The surface we are looking at is an exposed strand, a neighbouring helix and the loops around them, a mix of hydrophobic and acidic side chains. It belongs to a DUF177 domain-containing protein from Helicobacter, and our binder is a 64-residue miniprotein.

Target sequence: MRIAFRKVYSGPKEIHCELDVDSSYIDEHEKAFLSGNIERVSPKLVKFQGKLYAKLELICVKSGEPFYKVIEQDLTLYFSDGIWNIQSQTLAIESLDVIEFFDGFIDFDFVLKSEIESIRLDYNVKE

Starting binder: PPPKKKTIRIRIYLPIYAYDKNGEIRKAKLIIETIYSDDDDGYEYLIALFFDDEVRLILLLKIN

Computed backbone of the complex, before any changes:
Amino acid sequence: MRIAFRKVYSGPKEIHCELDVDSSYIDEHEKAFLSGNIERVSPKLVKFQGKLYAKLELICVKSGEPFYKVIEQDLTLYFSDGIWNIQSQTLAIESLDVIEFFDGFIDFDFVLKSEIESIRLDYNVKE
Amino acid sequence: PPPKKKTIRIRIYLPIYAYDKNGEIRKAKLIIETIYSDDDDGYEYLIALFFDDEVRLILLLKIN
């Protein structure tokens, strides 16, 4: 699902995308989806607020053995068409996650893929 | 608990053409991430290349 940045308005718009099981990022026993809302917060910034759901086969860093994990987490992302300027008064510095893109489109299918790969690269331990 | 020590994460998404694992030029997306921390972690840089059927980590660098 791709959305033109200039066509995102200030009212919330629903977003839902799923990774296809035939993708090289998801095997047949896995699933992942991204669901939430986007809205424009300034001429150069769009906010996503939603949830990431994933059932993934991960590798335990302690034992080296595979295990399945269900991941449900709240996700807040900001999208900038081009370079976003970080200012010293930005914030709530603690939790800002900004994606800069340069082709005028927000590609949520790719956002989902990149989130899944970030989880695979993280520190995973079987409970 | 809040994200520890990670204060700002900036990710750059670039559509490019690149050589895959077989030496063939294909469409890809390049991700460049910078994570800023005001605490003792400093900076983290991640560069990865995404094809439809392959993810390739190019660089992971942490600077304290």
């Amino acid at each position: 699902m791709r959305i033109a940045f200039r066509k995102v308005y200030s009212g919330p718009k629903e977003i839902h995308c799923e990774l296809d099981v035939d993708s090289s990022y998801i095997d047949e026993h896995e699933k992942a989806f991204l669901s939430g809302n986007i809205e424009r917060v300034s001429p150069k910034l769009v906010k996503f607020q939603g949830k990431l759901y994933a059932k993934l086969e991960l590798i335990c860093v302690k034992s080296g053995e595979p295990f399945y994990k269900v991941i449900e987490q709240d996700l807040t992302l900001y999208f900038s068409d081009g370079i976003w300027n970080i200012q010293s008064q930005t914030l709530a510095i603690e939790s800002l996650d900004v994606i800069e893109f340069f082709d005028g489109f927000i590609d949520f299918d790719f956002v989902l893929k990149s989130e899944i790969e970030s989880i695979r690269l993280d520190y995973n331990v079987k409970e | 608990p809040p994200p520890k020590k990670k204060t700002i994460r900036i990710r750059i998404y670039l559509p490019i053409y690149a050589y895959d694992k077989n030496g063939e030029i294909r469409k890809a997306k390049l991700i460049i991430e910078t994570i800023y921390s005001d605490d003792d972690d400093g900076y983290e840089y991640l560069i990865a290349l995404f094809f439809d059927d392959e993810v390739r980590l190019i660089l992971l660098l942490k600077i304290n």

At the outset, the binder's first strand pairs with the target's backbone at Leu96, Val98 and Glu100. Other binder strands cover the helix bearing the target's Phe110, Ser114 and Glu117. All structures and outcomes here are computer predictions, and none has been measured. Each trial makes one or more swaps in the best design so far, which we call the parent.

## Trial 1: F50H + E54T

F50H + E54T is expected to hurt. In the parent, the binder's Phe50, on its third strand, rests against the target's Phe110, Ser114 and Glu117, while binder Glu54 only grazes the target. A smaller, more polar histidine may cover that helix less well. But the variant has no reliable modelled position, and we cannot separate the swaps.

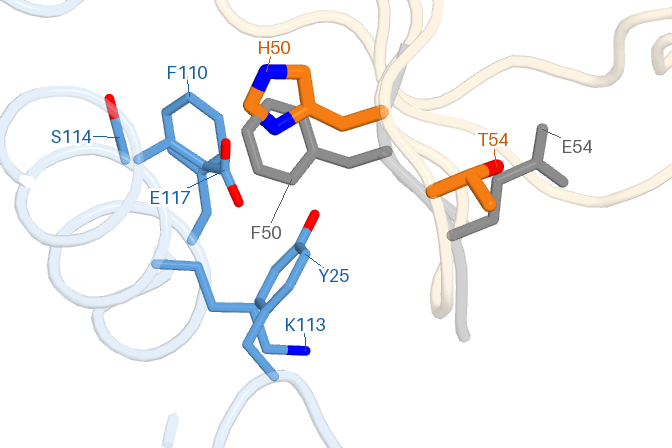
F50H + E54T near target Tyr25, Phe110, Ser114 and Glu117, with old side chains in gray, new ones in orange and target residues in blue. These views use one predicted model apiece and draw its polar contacts as dashes; the discussion ignores those that don't recur across predictions.

## Trial 2: L14I + F51V

With L14I + F51V, the modelled interaction gets weaker. The binder's Leu14 had leaned on target Phe102, and the backbone of its Phe51 had hydrogen-bonded to target Tyr25. Both replacements branch close to the backbone, which could alter the fit, though the complex is too uncertain to show this.

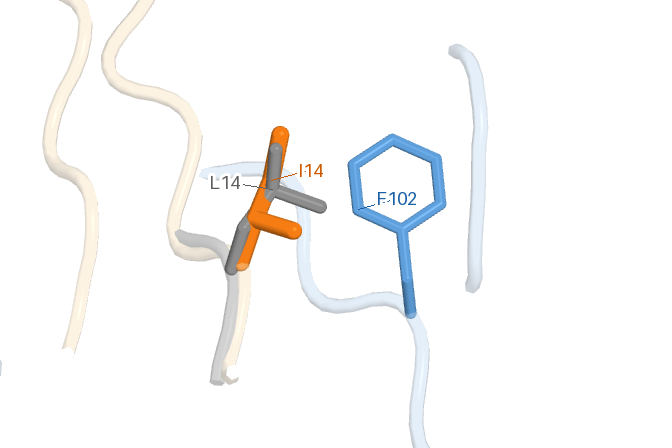
L14I beside the target's Phe102.

## Trial 3: I12P + Y13E

The calculation disfavors I12P + Y13E and finds no convincing placement for it. Both positions lie in the pairing strand, where binder Ile12 touches target Glu100 and Phe102, and binder Tyr13 lies against target Ile99 and Phe110. Proline tends to disrupt strands, and glutamate brings a charge to a hydrophobic patch, so either could be responsible.

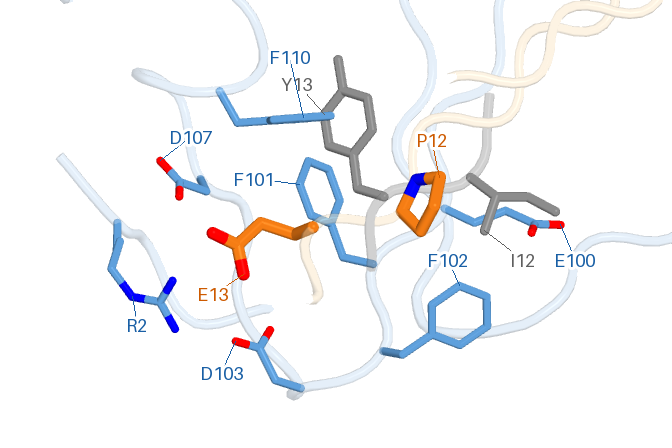
I12P + Y13E with target Glu100, Phe101, Phe102 and Phe110.

## Trial 4: I12Q + Y13F

I12Q + Y13F is much more likely to bind, by the model, and becomes the parent. The binder's Gln12 keeps the old packing and adds a hydrogen bond to target Glu100. Its Phe13 gives up tyrosine's hydrogen bond to target Ser114 but now sits among Ile99, Phe101, Phe110, Val111 and Ser114. Binder Lys29 also switches its salt bridge from target Asp107 to Asp103.

Removing the hydroxyl plausibly lets the ring settle into a mostly hydrophobic pocket, although the credit belongs to the pair.

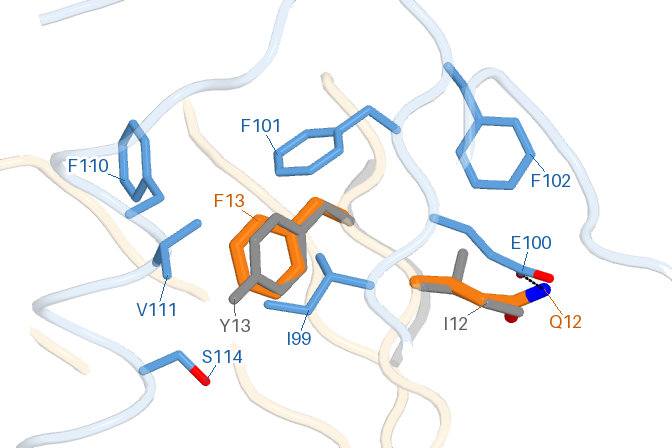
I12Q + Y13F among target Ile99, Glu100, Phe101, Phe102, Phe110, Val111 and Ser114.

## Trial 5: K6Y

K6Y leaves the modelled interaction about the same, so the parent stays. This binder loop position only brushes target Glu94 as lysine, and Ile93 and Glu94 as tyrosine. Neither side chain seems close enough to contribute much.

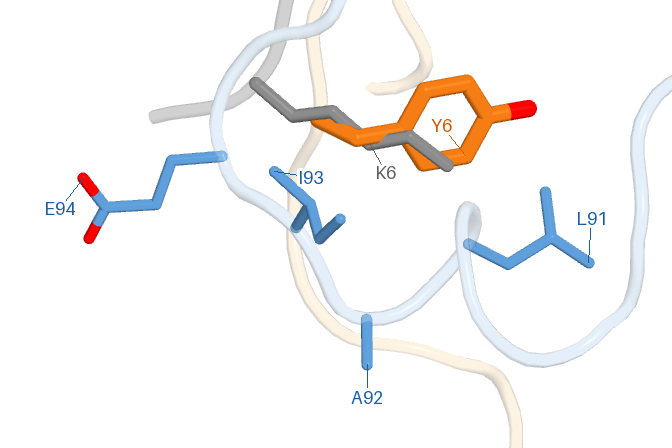
K6Y near the target's Ile93 and Glu94.

## Trial 6: F13K

F13K is expected to hurt badly. It replaces the binder ring held by target Ile99, Phe101, Phe110 and Val111 with a flexible, charged chain. Burying a charge there would be costly, though that is an inference, since the model cannot place this variant with confidence.

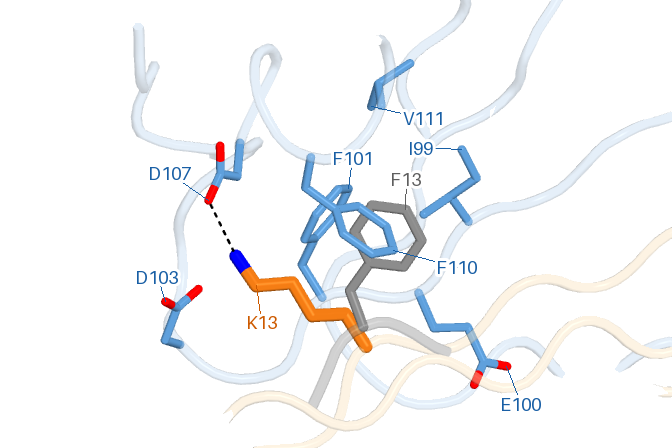
F13K with target Ile99, Phe101, Phe110 and Val111.

## Trial 7: F50W

The model rates F50W less likely to bind. In the current parent, binder Phe50 spans the target helix at Phe110, Lys113, Ser114 and Glu117. Tryptophan keeps Phe110 and Lys113 and reaches Tyr25, but leaves Ser114 and Glu117. The larger ring may be an awkward fit here.

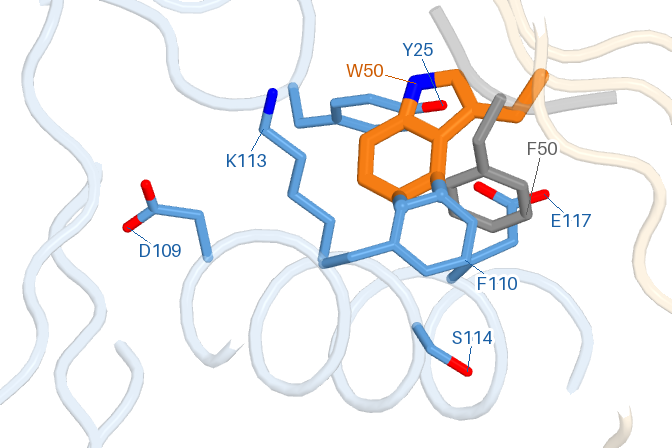
F50W with target Tyr25, Phe110, Lys113, Ser114 and Glu117.

## Trial 8: F13Y + L14I

The modelled interaction gets far weaker with F13Y + L14I. Binder Tyr13 regains its hydrogen bond to target Ser114, and binder Ile14 still touches Phe102. Elsewhere, the binder's Arg9 loses its salt bridge to target Glu115, and its Lys29 returns from Asp103 to Asp107.

The result fits a pocket that prefers a ring without a hydroxyl. However, L14I also appeared in the disfavored second trial and may share the blame.

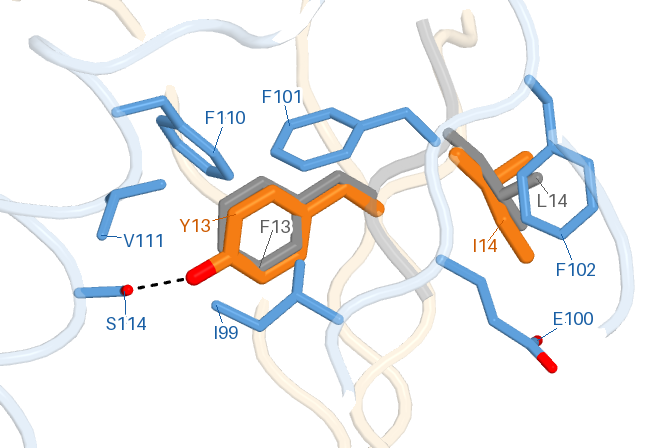
F13Y + L14I with target Ile99, Phe101, Phe102, Phe110 and Ser114.

## Trial 9: D52G

D52G is disfavored by the calculation. In a binder loop, Asp52 makes both a backbone hydrogen bond and a salt bridge to target Lys113, and glycine keeps only the former. Nearby, binder Phe50 loses contact with target Ser114. Glycine may loosen the loop, and this trial cannot distinguish that from the loss of charge.

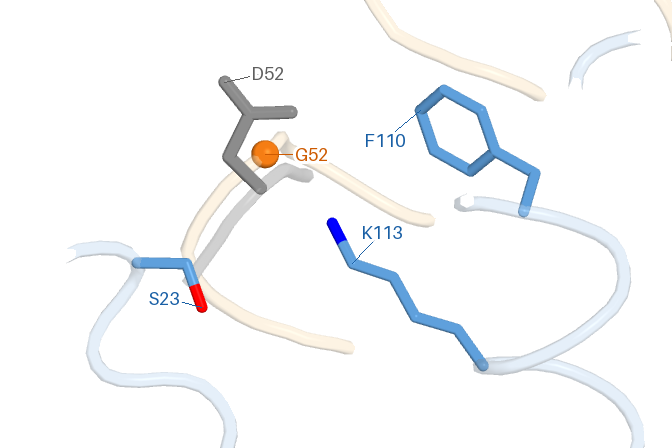
D52G near target Ser23, Phe110 and Lys113.

## Trial 10: F13M + F50W

F13M + F50W is expected to hurt. Binder Met13 still reaches target Phe101 and Phe110, but no longer Ile99, Val111 or Ser114, suggesting a poorly filled pocket. This time binder Trp50 keeps all of phenylalanine's helix contacts. Since F50W was disfavored alone, we cannot assign the drop to methionine.

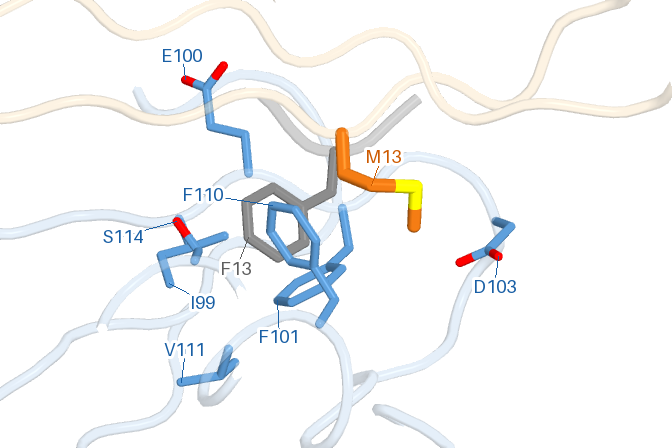
F13M with target Ile99, Phe101, Phe110, Val111 and Ser114.

## Trial 11: I10T + E33W

By the model, I10T + E33W is far less likely to bind. Ile10, in the binder's pairing strand, lies against target Trp84 and Glu100, whereas the smaller, polar threonine only skims Val98. On the binder's second strand, Trp33 gains contact with target Ser114. Lost hydrophobic cover at position 10 is a plausible cause, but the bulky tryptophan could also interfere.

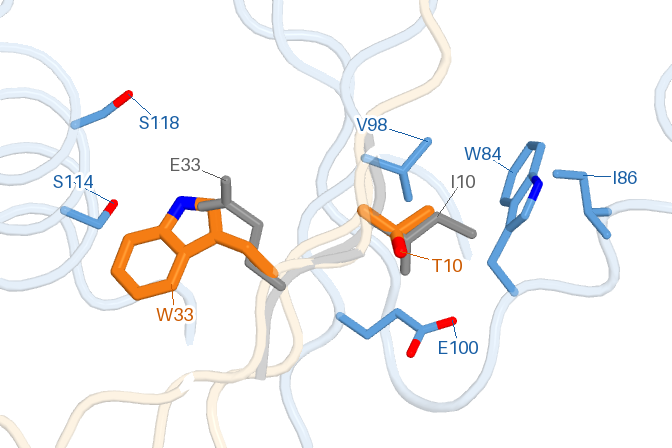
I10T + E33W with target Trp84, Val98, Glu100 and Ser114.

## Trial 12: I10F + R11I

The calculation strongly disfavors I10F + R11I. In the parent, binder Arg11 forms salt bridges with target Asp97 and Glu115 and a hydrogen bond with Ser114, which isoleucine's side chain cannot do. Phenylalanine at binder position 10 might also crowd target Trp84. With no dependable structure for the variant, the cause stays open.

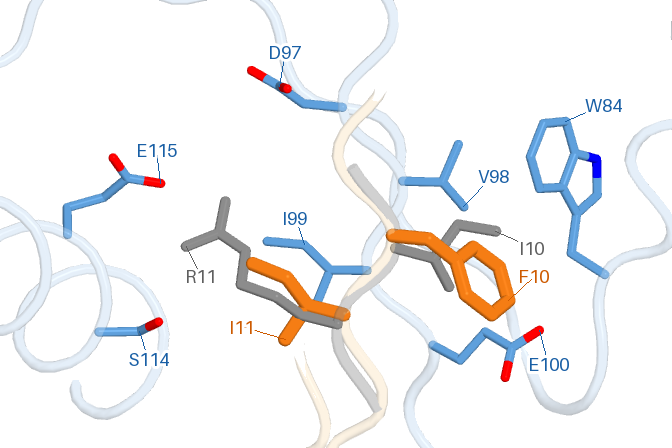
I10F + R11I with target Trp84, Asp97, Ser114 and Glu115.

## Trial 13: L14A

L14A makes the modelled interaction weaker. The binder's Leu14 rests on target Phe102, and alanine hardly reaches it. This single swap suggests that covering that ring takes a sizeable hydrophobic side chain.

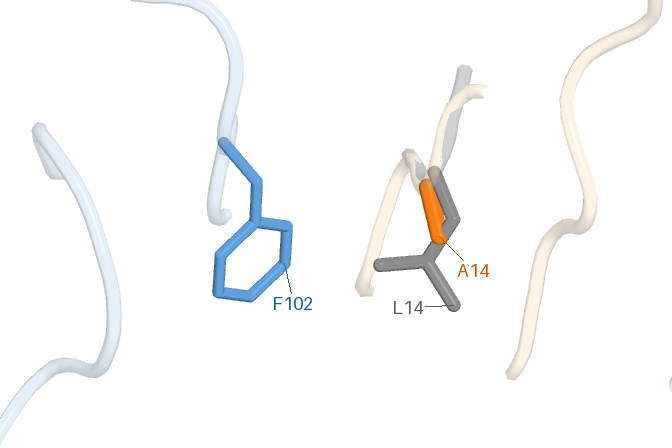
L14A beside the target's Phe102.

## Trial 14: T7S + F13L

T7S + F13L is expected to hurt a great deal. Binder Ser7 preserves threonine's backbone pairing with target Leu96. Binder Leu13, like methionine before it, touches target Phe101 and Phe110 but misses Ile99, Val111 and Ser114. That makes position 13 the likelier cause, and suggests that hydrophobicity without the ring's shape is not enough.

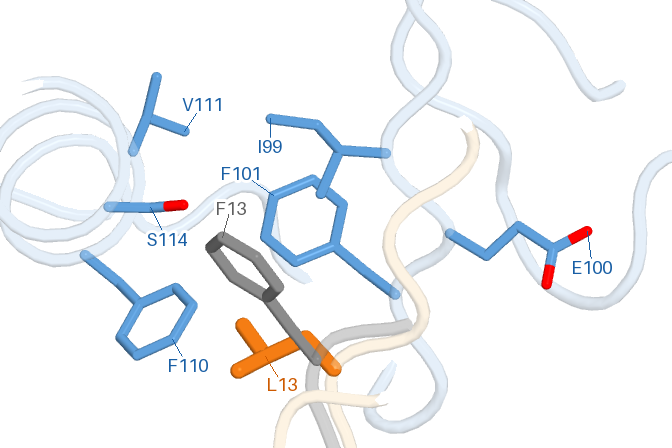
F13L with target Ile99, Phe101, Phe110, Val111 and Ser114.

## Trial 15: D39E + D52T

The calculation is essentially indifferent to D39E + D52T, and the parent stays. Binder loop position 39 has no lasting contact with the target in either form. Binder Thr52 keeps the backbone hydrogen bond to target Lys113 and loses the salt bridge, just as glycine did. That bridge therefore looks dispensable, and flexibility becomes the better guess for glycine's cost.

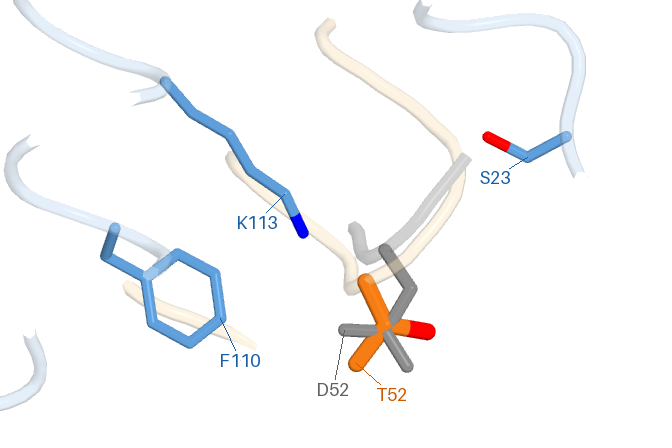
D52T near target Ser23, Phe110 and Lys113.

## Trial 16: K29Y

K29Y is favored by the calculation and becomes the parent. On the binder's second strand, Lys29 had made a salt bridge to target Asp103 and touched Phe110. Tyrosine hydrogen-bonds to both Asp103 and Asp107 while lying against Asp107 and Phe110. It probably suits this spot because it offers a ring to the hydrophobic surface and a hydroxyl to the acids beside it.

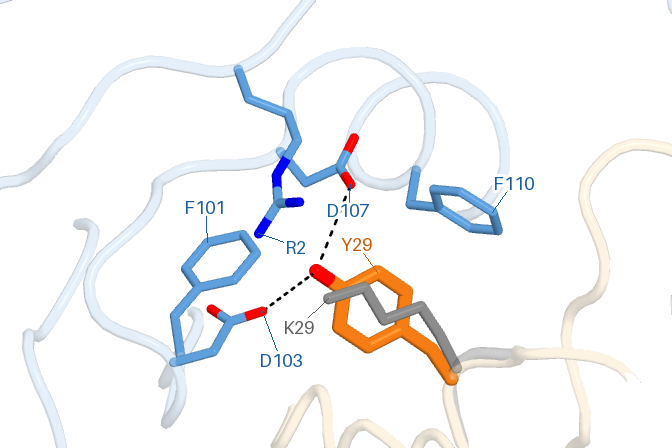
K29Y with target Asp103, Asp107 and Phe110.

## Trial 17: R11S + D53Q

With R11S + D53Q, the predicted binding hardly changes, and the swaps are not kept. Binder Ser11 loses the salt bridges to target Asp97 and Glu115 but retains backbone pairing with Val98 and Glu100. In the binder loop, where Asp53 made only glancing contact, Gln53 touches target Ser23 and hydrogen-bonds through its backbone to Ser24. Either arginine's charge matters little, or the loop's gain offsets its loss.

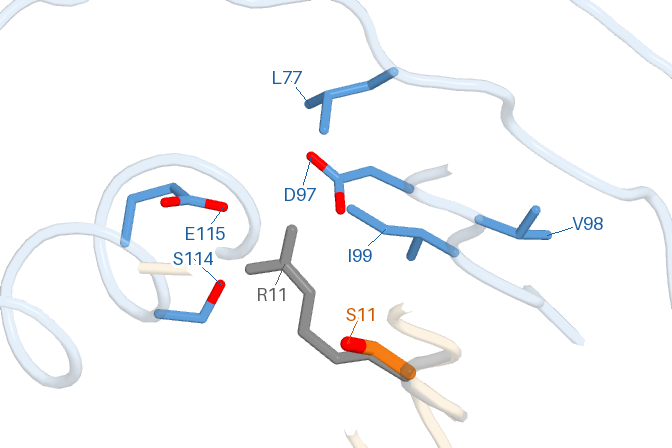
R11S with target Asp97, Val98, Ile99, Ser114 and Glu115.

## What this target asks of a binder

The best design carries I12Q + Y13F + K29Y. It is predicted to be much more likely to bind than the start, and the model is confident in its interface.

Final binder: PPPKKKTIRIRQFLPIYAYDKNGEIRKAYLIIETIYSDDDDGYEYLIALFFDDEVRLILLLKIN

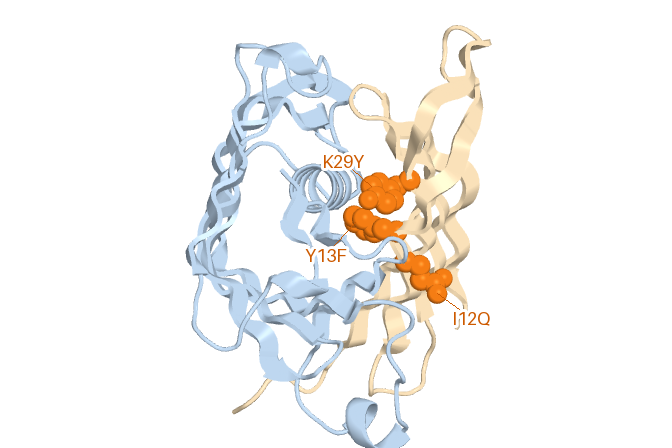
The final complex, with the target in pale blue, the binder in pale orange and the side chains that differ from the start as orange spheres.

The predictions favor a binder strand paired with the target's Leu96, Val98 and Glu100, with phenylalanine at position 13 filling the pocket of Ile99, Phe101, Phe110 and Val111. Around that anchor, they favor binder Ile10 against target Trp84, Gln12 bonding to Glu100 and Leu14 covering Phe102, though the evidence for positions 10 and 12 comes from paired swaps. Toward the helix, they favor binder Tyr29 where target Phe110 meets Asp103 and Asp107, and Phe50 lying along the helix face.

They argue against charged or non-aromatic side chains at binder position 13, and probably tyrosine too. They also disfavor alanine at 14, tryptophan at 50 and glycine at 52, and give reason to avoid proline in the pairing strand. Binder positions 6 and 39 look tolerant. Despite the target's many acids, these predictions give more support to well-fitted side chains and hydrogen bonds than to any particular salt bridge.